The target is large ribosomal subunit protein uL24 from Streptococcus pyogenes serotype M5.

Target sequence: MFVKKGDKVRVIAGKDKGTEAVVLKALPKVNKVIVEGVGMIKKHQKPNTENPQGAIVEKEAPIHVSNVQVLDKNGVAGRVGYKVVDGKKVRYSKKSGEVLD

Starting nanobody, numbered sequentially rather than by an antibody scheme: EVQLVESGGGLVKPGGSLRLSCAASGFDLYDYDTAWFRQAPGKEREFVSAIDIGHTKYYADSVKGRFTISRDNAKNSLYLQMNSLRAEDTAVYYCAAVKRDGDLSLLSEKFDYWGQGTLVTVSS

A model of the two together, with the target as the first chain:
């Protein structure tokens, strides 16, 4: 999967289009990521012994990787390519040419 | 030494806004469950908002839609943006942290580290 935890990404589709934020978690088995502040869902947690008053819980839902582009160190969003540097396969931005790893 | 220091409290009119800050030192705040509590005169300390180590955010019903919790890893700080303030929000606000040994608890007695508190007064 071309995107990793810790990448800065731009959302390119959906209601959060144009948002730039950090990937909190990568889910490669389903080709999804959790991006800070993107795909927000809200739940009401029922009262229980640990929180007798209940709580409103907010968290990011996973989004498909086709809806994001990775930003390079200069903030340029682009598609991800792969090349070998010092015998290691690394990611690079096809837009800027910058190594992403 | 482990320290939490709140700032940003003050006097504000109803409908106004304040932003509270909590700077942590001596530990990485992101490794802890973190929360804001408040205590009005003559009342028990009550839960306001939390962020757990998994980045899930929690809000008391009384503040939902008005308060926003956030953390900044680079500044090792916890924040509470308070909008549409009401007289009943008047309290001393406390920053708290705990290294979780189980499921998240929003009970104040389960938190190990506390700041000194910052006073928020909402009055005409």
């Amino acid at each position: 999967m071309f995107v990793k935890k810790g990448d800065k990404v731009r959302v390119i589709a959906g209601k959060d289009k144009g948002t730039e934020a950090v990937v909190l978690k990568a889910l490669p088995k389903v080709n999804k990521v959790i991006v800070e502040g993107v795909g927000m869902i809200k739940k009401h947690q029922k009262p229980n012994t640990e929180n007798p008053q209940g709580a409103i819980v907010e968290k990011e839902a996973p989004i498909h990787v086709s809806n994001v582009q990775v930003l390079d160190k200069n903030g340029v969003a682009g598609r991800v390519g792969y090349k070998v540097v010092d015998g290691k396969k690394v990611r690079y931005s096809k837009k800027s040419g910058e190594v992403l790893d | 030494e482990v320290q939490l220091v709140e700032s940003g409290g003050g006097l504000v009119k109803p409908g106004g806004s304040l932003r509270l800050s909590c700077a942590a030192s001596g530990f990485d705040l992101y490794d802890y469950d973190t929360a804001w509590f408040r205590q009005a005169p003559g009342k028990e300390r009550e839960f306001v908002s939390a962020i757990d180590i998994g980045h899930t955010k929690y809000y008391a019903d009384s503040v939902k839609g008005r308060f926003t919790i956030s953390r900044d890893n680079a500044k090792n700080s916890l924040y509470l943006q308070m909008n549409s303030l009401r007289a009943e929000d008047t309290a001393v606000y406390y920053c708290a942290a705990v290294k979780r040994d189980g499921d998240l608890s929003l009970l104040s007695e389960k938190f190990d580290y506390w700041g000194q508190g910052t006073l928020v007064t909402v009055s005409s």

All structures and effects described here are predictions from a structural model, and none has been verified by measurement.

## Variant 1: L106F and L107F

If L106F and L107F are made, binding is probably compromised relative to the parent sequence, meaning the best design so far. Both leucines sit in the binder's CDR3 loop. L106 makes a backbone hydrogen bond with target E50 and rests against N51, while L107 lies against target E50 and P52. With two phenylalanines, the binder cannot be placed reliably. The rings may be too bulky for this target loop, and both leucines stay.

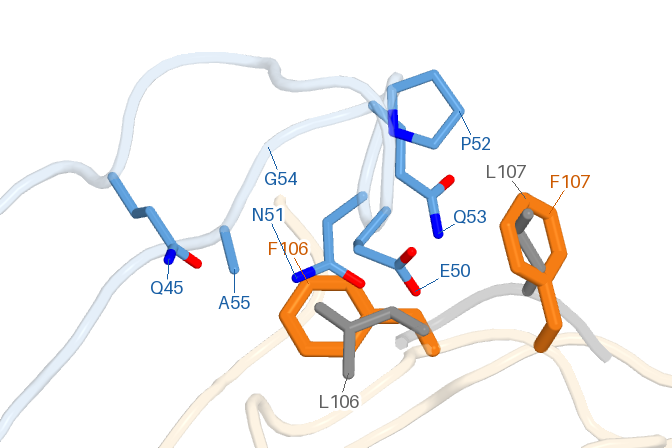
L106F and L107F near target Q45 and E50 to A55, with old side chains in gray, new ones in orange and target residues in blue. Here and below, any dashes link polar atoms that lie close in one sampled model; the description keeps to bonds found in a majority of the models.

## Variant 2: K57Y, Y59D and S105N

Computationally, the binder carrying K57Y, Y59D and S105N binds less well than the parent sequence. In the parent, CDR2 residues K57 and Y59 pair their backbones with target E58 and I56, respectively, and CDR3 residue S105 hydrogen-bonds to target E50. The variant has no dependable binding geometry. Because binder Y59 also leans on target E58, an aspartate there could be repelled, although the three effects cannot be separated.

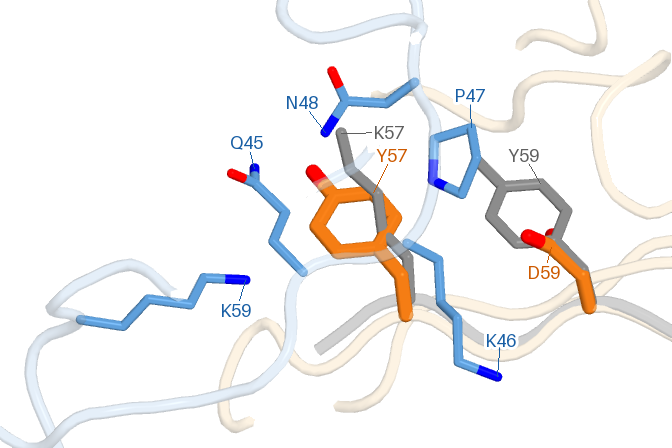
K57Y and Y59D, with the old binder overlaid on the new pose, near target Q45, K46, P47, N48 and K59.

## Variant 3: Y59H and L106R

Here Y59H and L106R are evaluated, and the result is predicted to bind more loosely than the parent sequence. Binder Y59 and L106 each combine a backbone bond with packing, against target E58 and N51 respectively. More polar replacements may pack less well, but the variant's placement is too uncertain to tell.

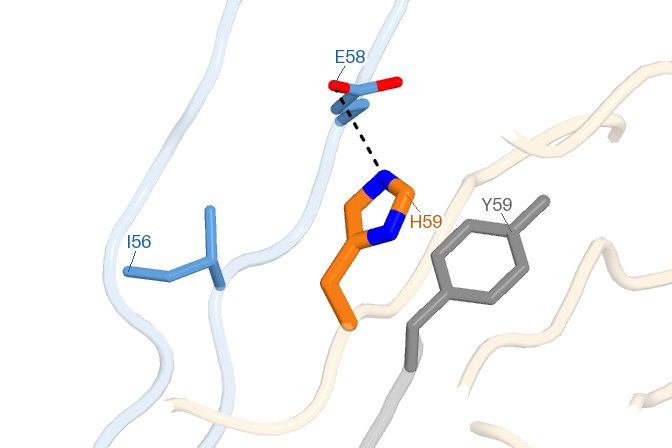
Y59H beside target I56 and E58.

## Variant 4: T56R

Carrying T56R, the binder is expected to bind less well than the parent sequence. T56 in CDR2 sits against target K59, and with arginine no convincing complex emerges. A plausible reading is that a long, positive side chain is poorly accommodated beside that lysine. The starting design remains the parent.

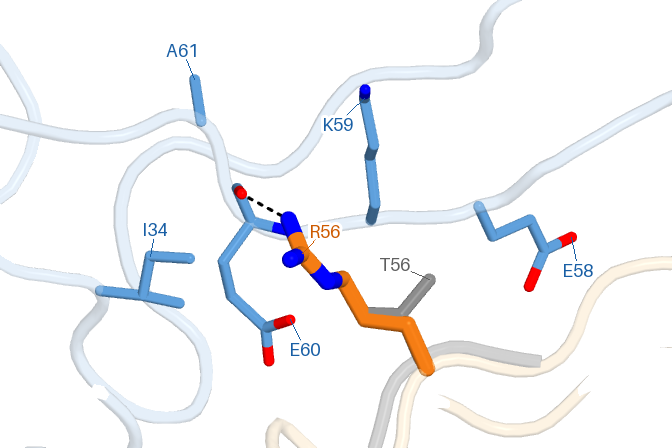
T56R, with the old binder overlaid on the new pose, near target I34 and E58 to A61.

## Variant 5: D103P and L104I

The D103P and L104I variant, set against the parent sequence, is a stronger binder in the model. The contacts do not explain why: CDR3 position 103 makes no lasting contact before or after, and either residue at 104 only grazes target E50. Proline and the beta-branched isoleucine both restrict the backbone, so they might steady the loop. Both mutations are carried forward.

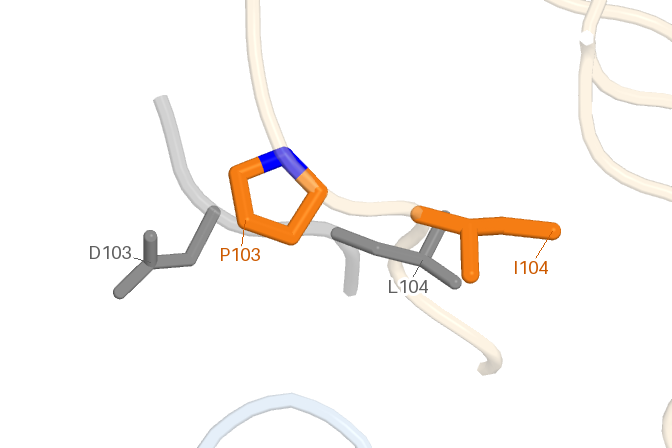
D103P and L104I, with no target residue close enough to draw.

## Variant 6: Y59A and S105G

If Y59A and S105G are made, binding probably stays about the same. Binder A59 loses the tyrosine's contacts with target I56 and E58, and G105 loses the serine's hydrogen bonds to target E50. However, the binder also settles into a different pose, so the tie does not show that these contacts are dispensable in the original one. The parent sequence is kept.

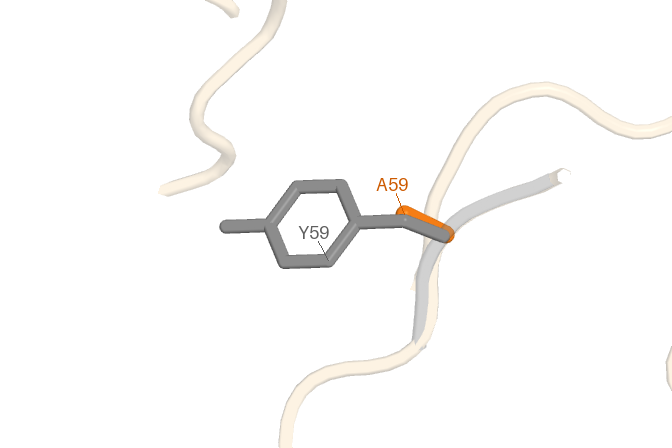
Y59A, with the old binder overlaid on the new pose and no target residue close enough to draw.

## Variant 7: H55R and L106F

Computationally, the binder with H55R and L106F compares unfavorably with the parent sequence. In CDR2, R55 rests on target L24 as the histidine does. Binder F106 keeps the leucine's contacts and reaches target A55, and both F106 and I104 gain backbone hydrogen bonds to target N51. These added contacts do not account for the decline, and neither mutation can be blamed alone.

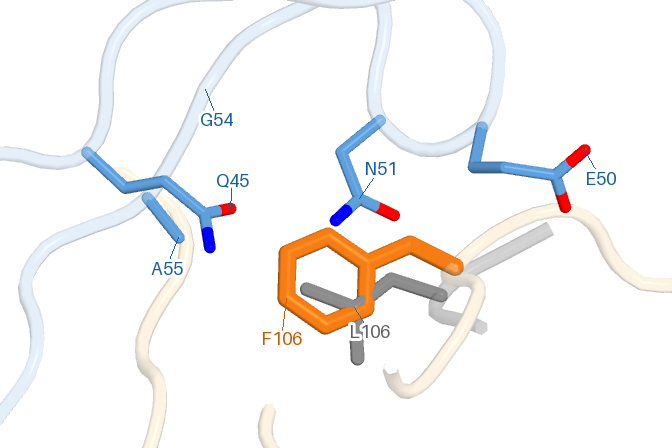
L106F among target Q45, E50, N51, G54 and A55.

## Variant 8: D28T, G54D and S108A

With D28T, G54D and S108A under evaluation, the binder is predicted to hold about as tightly as the parent sequence. The mutations fall one in each CDR, and none of these positions engages the target consistently before or after. A new hydrogen bond from the backbone of binder F47 to target Q53 brings no evident benefit, and the mutations are set aside.

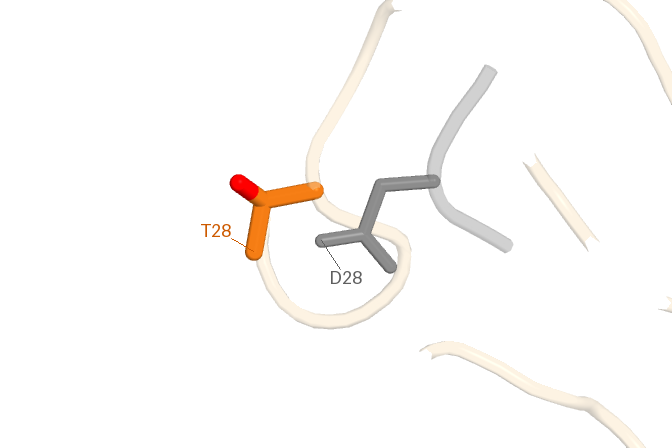
D28T, with no target residue within drawing range.

## Variant 9: K57R

Carrying K57R, the binder improves on the parent sequence in predicted binding. This CDR2 residue keeps its backbone pairing with target E58 and adds a salt bridge to target E60. The charge is unchanged, so the gain likely comes from arginine's longer reach and its broad guanidinium group, which pairs well with a carboxylate. R57 joins the parent sequence.

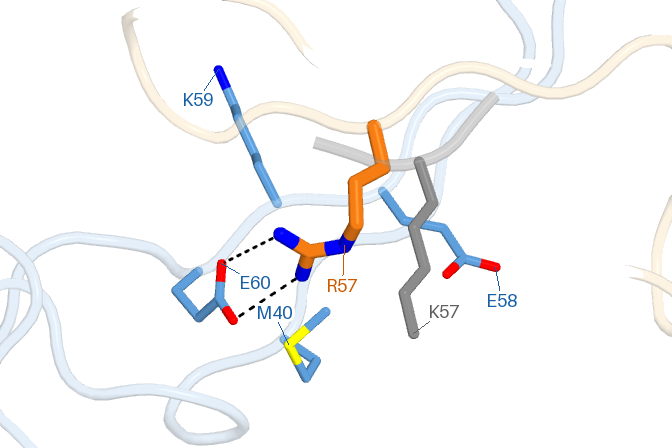
K57R with target M40, E58, K59 and E60.

## Variant 10: G54D

The G54D variant is modelled as roughly equivalent to the parent sequence. Glycine at this CDR2 position has no regular partner, whereas aspartate forms a salt bridge with target K25. An exposed ion pair may only just repay the cost of displacing water, which could explain the tie. The mutation is not adopted here.

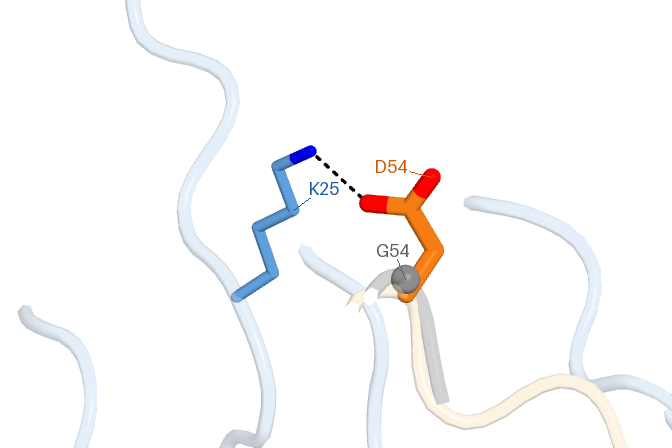
G54D beside target K25.

## Variant 11: L106I and L107N

If L106I and L107N are introduced, binding probably suffers. Binder I106 still contacts target N51 but loses its backbone pairing with E50, and N107 gives up the leucine's packing against target E50 and P52. Binder S105 shifts its hydrogen bond to the backbone of target E50, while binder R100 gains a salt bridge to that glutamate. The new polar contacts apparently cannot replace the fit of the two leucines.

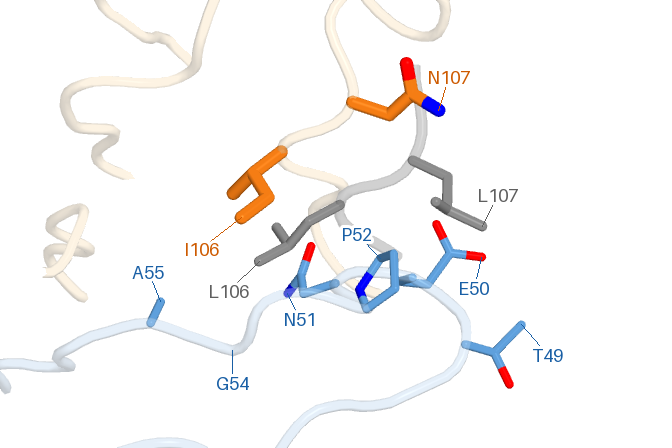
L106I and L107N near target T49 to P52, G54 and A55.

## Variant 12: Y30D and I53T

Computationally, the binder carrying Y30D and I53T binds slightly better than the parent sequence. Neither original residue has a stable target contact. Now D30 in CDR1 forms a salt bridge with target K5, and T53 in CDR2 brushes target K25. Acidic and polar groups plausibly suit these lysines, though the small gain cannot be assigned to either mutation. Both are kept.

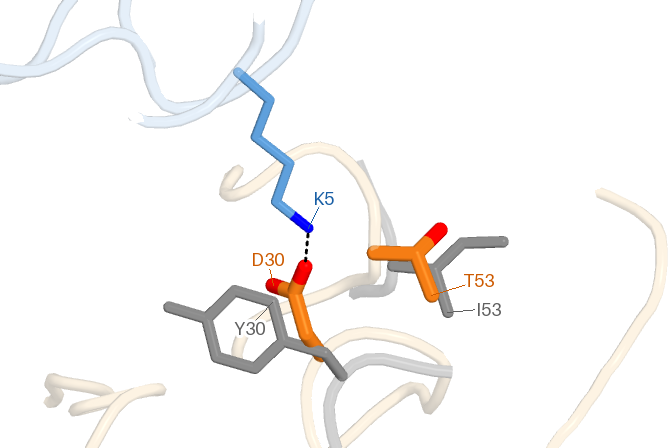
Y30D and I53T with target K5.

## Variant 13: L29V, G54D and D112A

L29V, G54D and D112A are evaluated together, giving a predicted tighter binder than the parent sequence. Binder G54 only skims target K25 and I34, while D54 makes a salt bridge with K25. Positions 29 in CDR1 and 112 in CDR3 have no persistent contact in either form. Since G54D is neutral in variants 8 and 10, the gain may come from the other two mutations or from a changed setting that now includes binder D30 and T53. All three are carried forward.

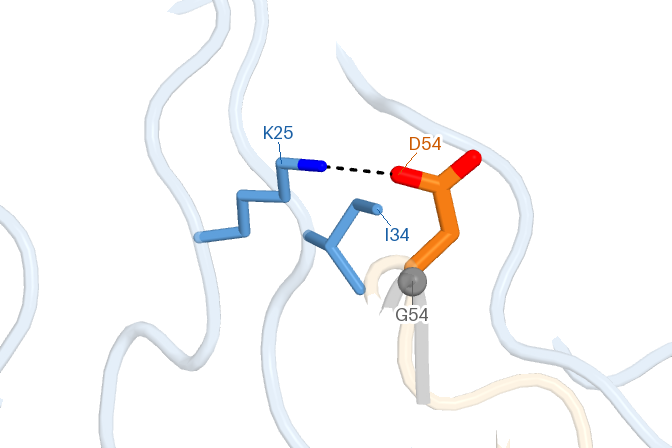
G54D near target K25 and I34.

## Variant 14: D30Y, D54G and R57K

Carrying the reversions D30Y, D54G and R57K, the binder is greatly impaired in predicted binding relative to the parent sequence. The salt bridges to target K5, K25 and E60 all disappear, and binder Y58 leaves target A55. New contacts from binder F47 to target Q53 and from binder L107 to target E50 do not compensate. Binder K57 retains its backbone pairing, which suggests that the charged side-chain contacts matter collectively.

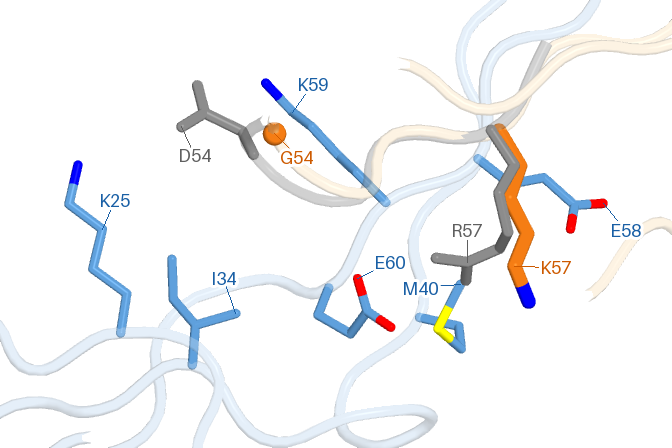
R57K and D54G with target K25, I34, M40 and E58 to E60.

## Variant 15: Y32W and S108A

The Y32W and S108A variant, set against the parent sequence, is expected to bind about equally well. Neither position 32 in CDR1 nor 108 in CDR3 holds a target contact before or after, so the larger ring and the lost hydroxyl seem to matter little. The parent stays as it is.

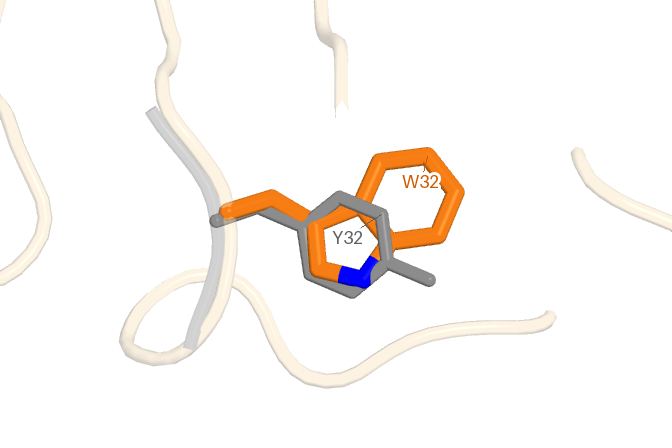
Y32W, with no target residue near enough to show.

## Variant 16: D54G and A112D

If D54G and A112D are made, binding is probably weakened. Binder G54 cannot keep the salt bridge to target K25, and the one between binder D30 and target K5 also goes. Position 112 still has no steady partner. Binder V29 remains, so L29V alone seems insufficient for the gain in variant 13, but the roles of D54 and A112 are not separated.

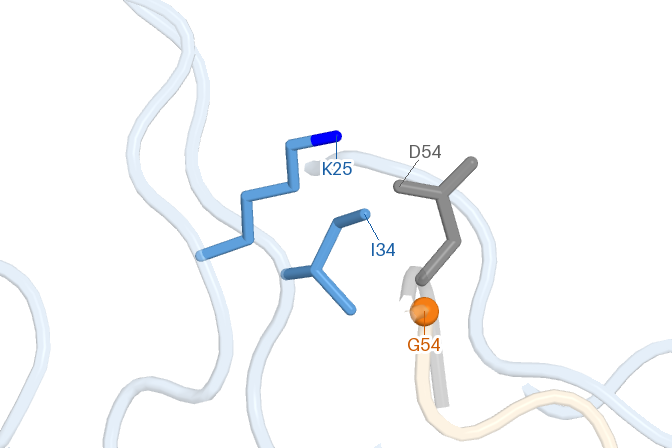
D54G near target K25 and I34.

## Variant 17: L107F

Computationally, the binder with L107F falls slightly short of the parent sequence. Phenylalanine covers target E50 and P52 as leucine does, and binder R57 adds some packing against target E58. The contacts show no clear cause for the small loss, though a flat ring may fit this loop a little less well. Leucine is retained.

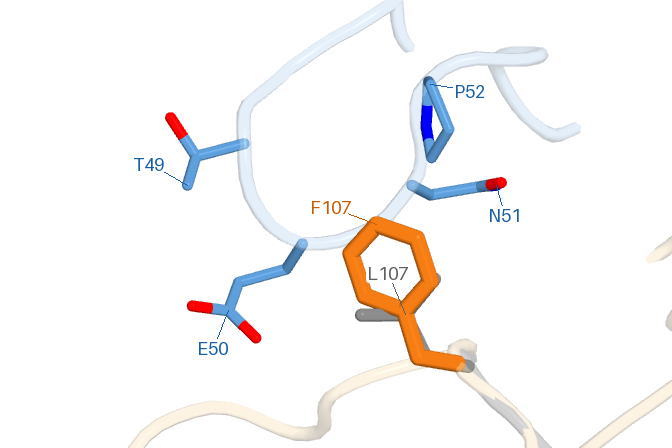
L107F beside target T49, E50, N51 and P52.

## Variant 18: T56D

The mutation evaluated is T56D, and the result is predicted to bind far more loosely than the parent sequence. Binder D56 stays against target K59 and even forms a salt bridge with it. Elsewhere, however, binder D30 and D54 lose their bridges to target K5 and K25, and binder Y58 comes off target A55. The new pair may pull the binder out of alignment, so a locally attractive contact has to be judged across the whole interface.

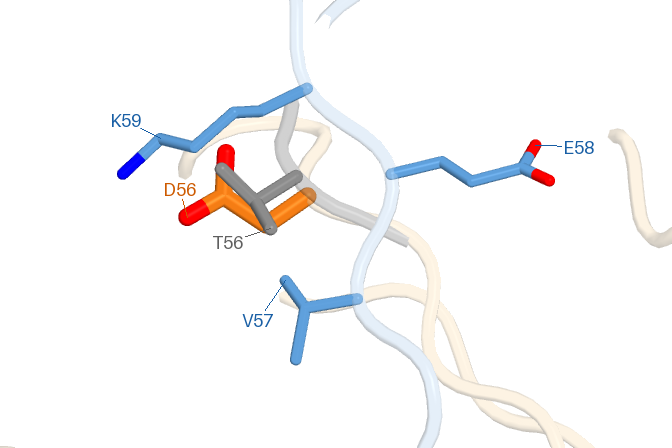
T56D with target V57, E58 and K59.

## Variant 19: Y59N and L106S

Carrying Y59N and L106S, the binder is weaker than the parent sequence in modelled binding. Binder N59 keeps the backbone bond to target I56 but no longer packs against E58. Binder S106 keeps the leucine's contacts and adds hydrogen bonds to target E50 and N51, while binder R100 and S105 gain polar contacts to target E50. These additions may not repay the lost nonpolar surface, and neither mutation is kept.

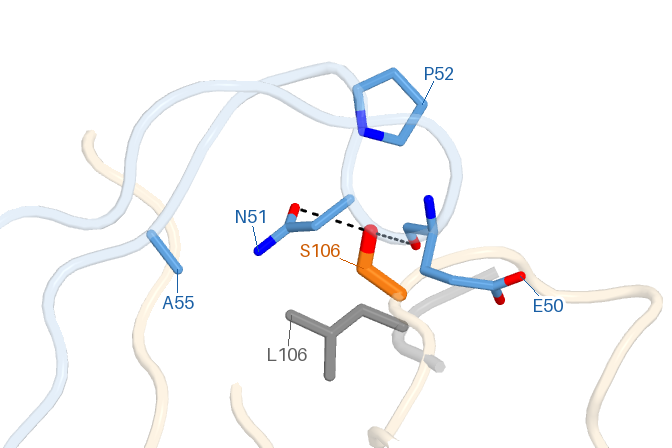
L106S among target E50, N51, P52 and A55.

## The final design

The best design is variant 13, which is predicted to bind far better than the start and has a confidently modelled interface. It carries L29V, Y30D, I53T, G54D, K57R, D103P, L104I and D112A.

Final sequence: EVQLVESGGGLVKPGGSLRLSCAASGFDVDDYDTAWFRQAPGKEREFVSAIDTDHTRYYADSVKGRFTISRDNAKNSLYLQMNSLRAEDTAVYYCAAVKRDGPISLLSEKFAYWGQGTLVTVSS

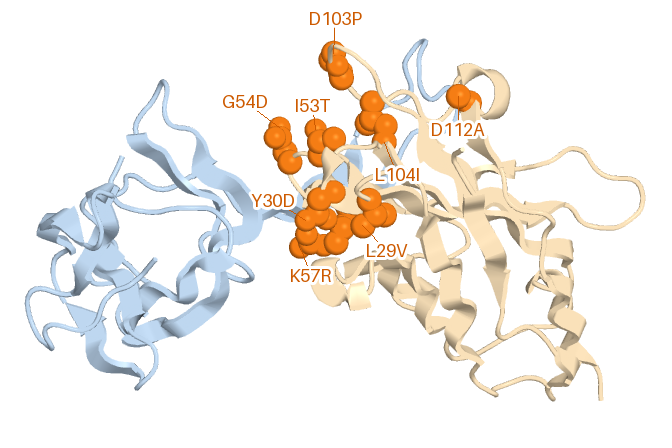
The final complex, with the target in pale blue, the binder in pale orange and side chains that differ from the start as orange spheres.

## What this target wants from a binder

The predictions favor a CDR2 that pairs with the target strand, through backbone bonds from binder R57 and Y59 to target E58 and I56. Around these, binder H55, T56 and Y58 pack against target L24, K59 and the A55 and V57 pair, respectively, and framework K64 meets target I56. Position 56 does better with small, neutral threonine than with either charge tried, and no variant replacing tyrosine at 59 improves on its parent.

They also favor complementary charges. Arginine at binder position 57, reaching target E60, is the only gain traced to a single mutation. Aspartates at 30 and 54, facing target K5 and K25, are supported only in combination with other changes.

In CDR3, the preference is for serine at 105 and leucines at 106 and 107 against the target loop from E50 to P52, with binder P103 and I104 perhaps supporting them indirectly. The predictions argue against aromatic or polar replacements for those leucines, against charge at binder position 56, and against gaining a hydrogen bond or salt bridge at the expense of existing packing.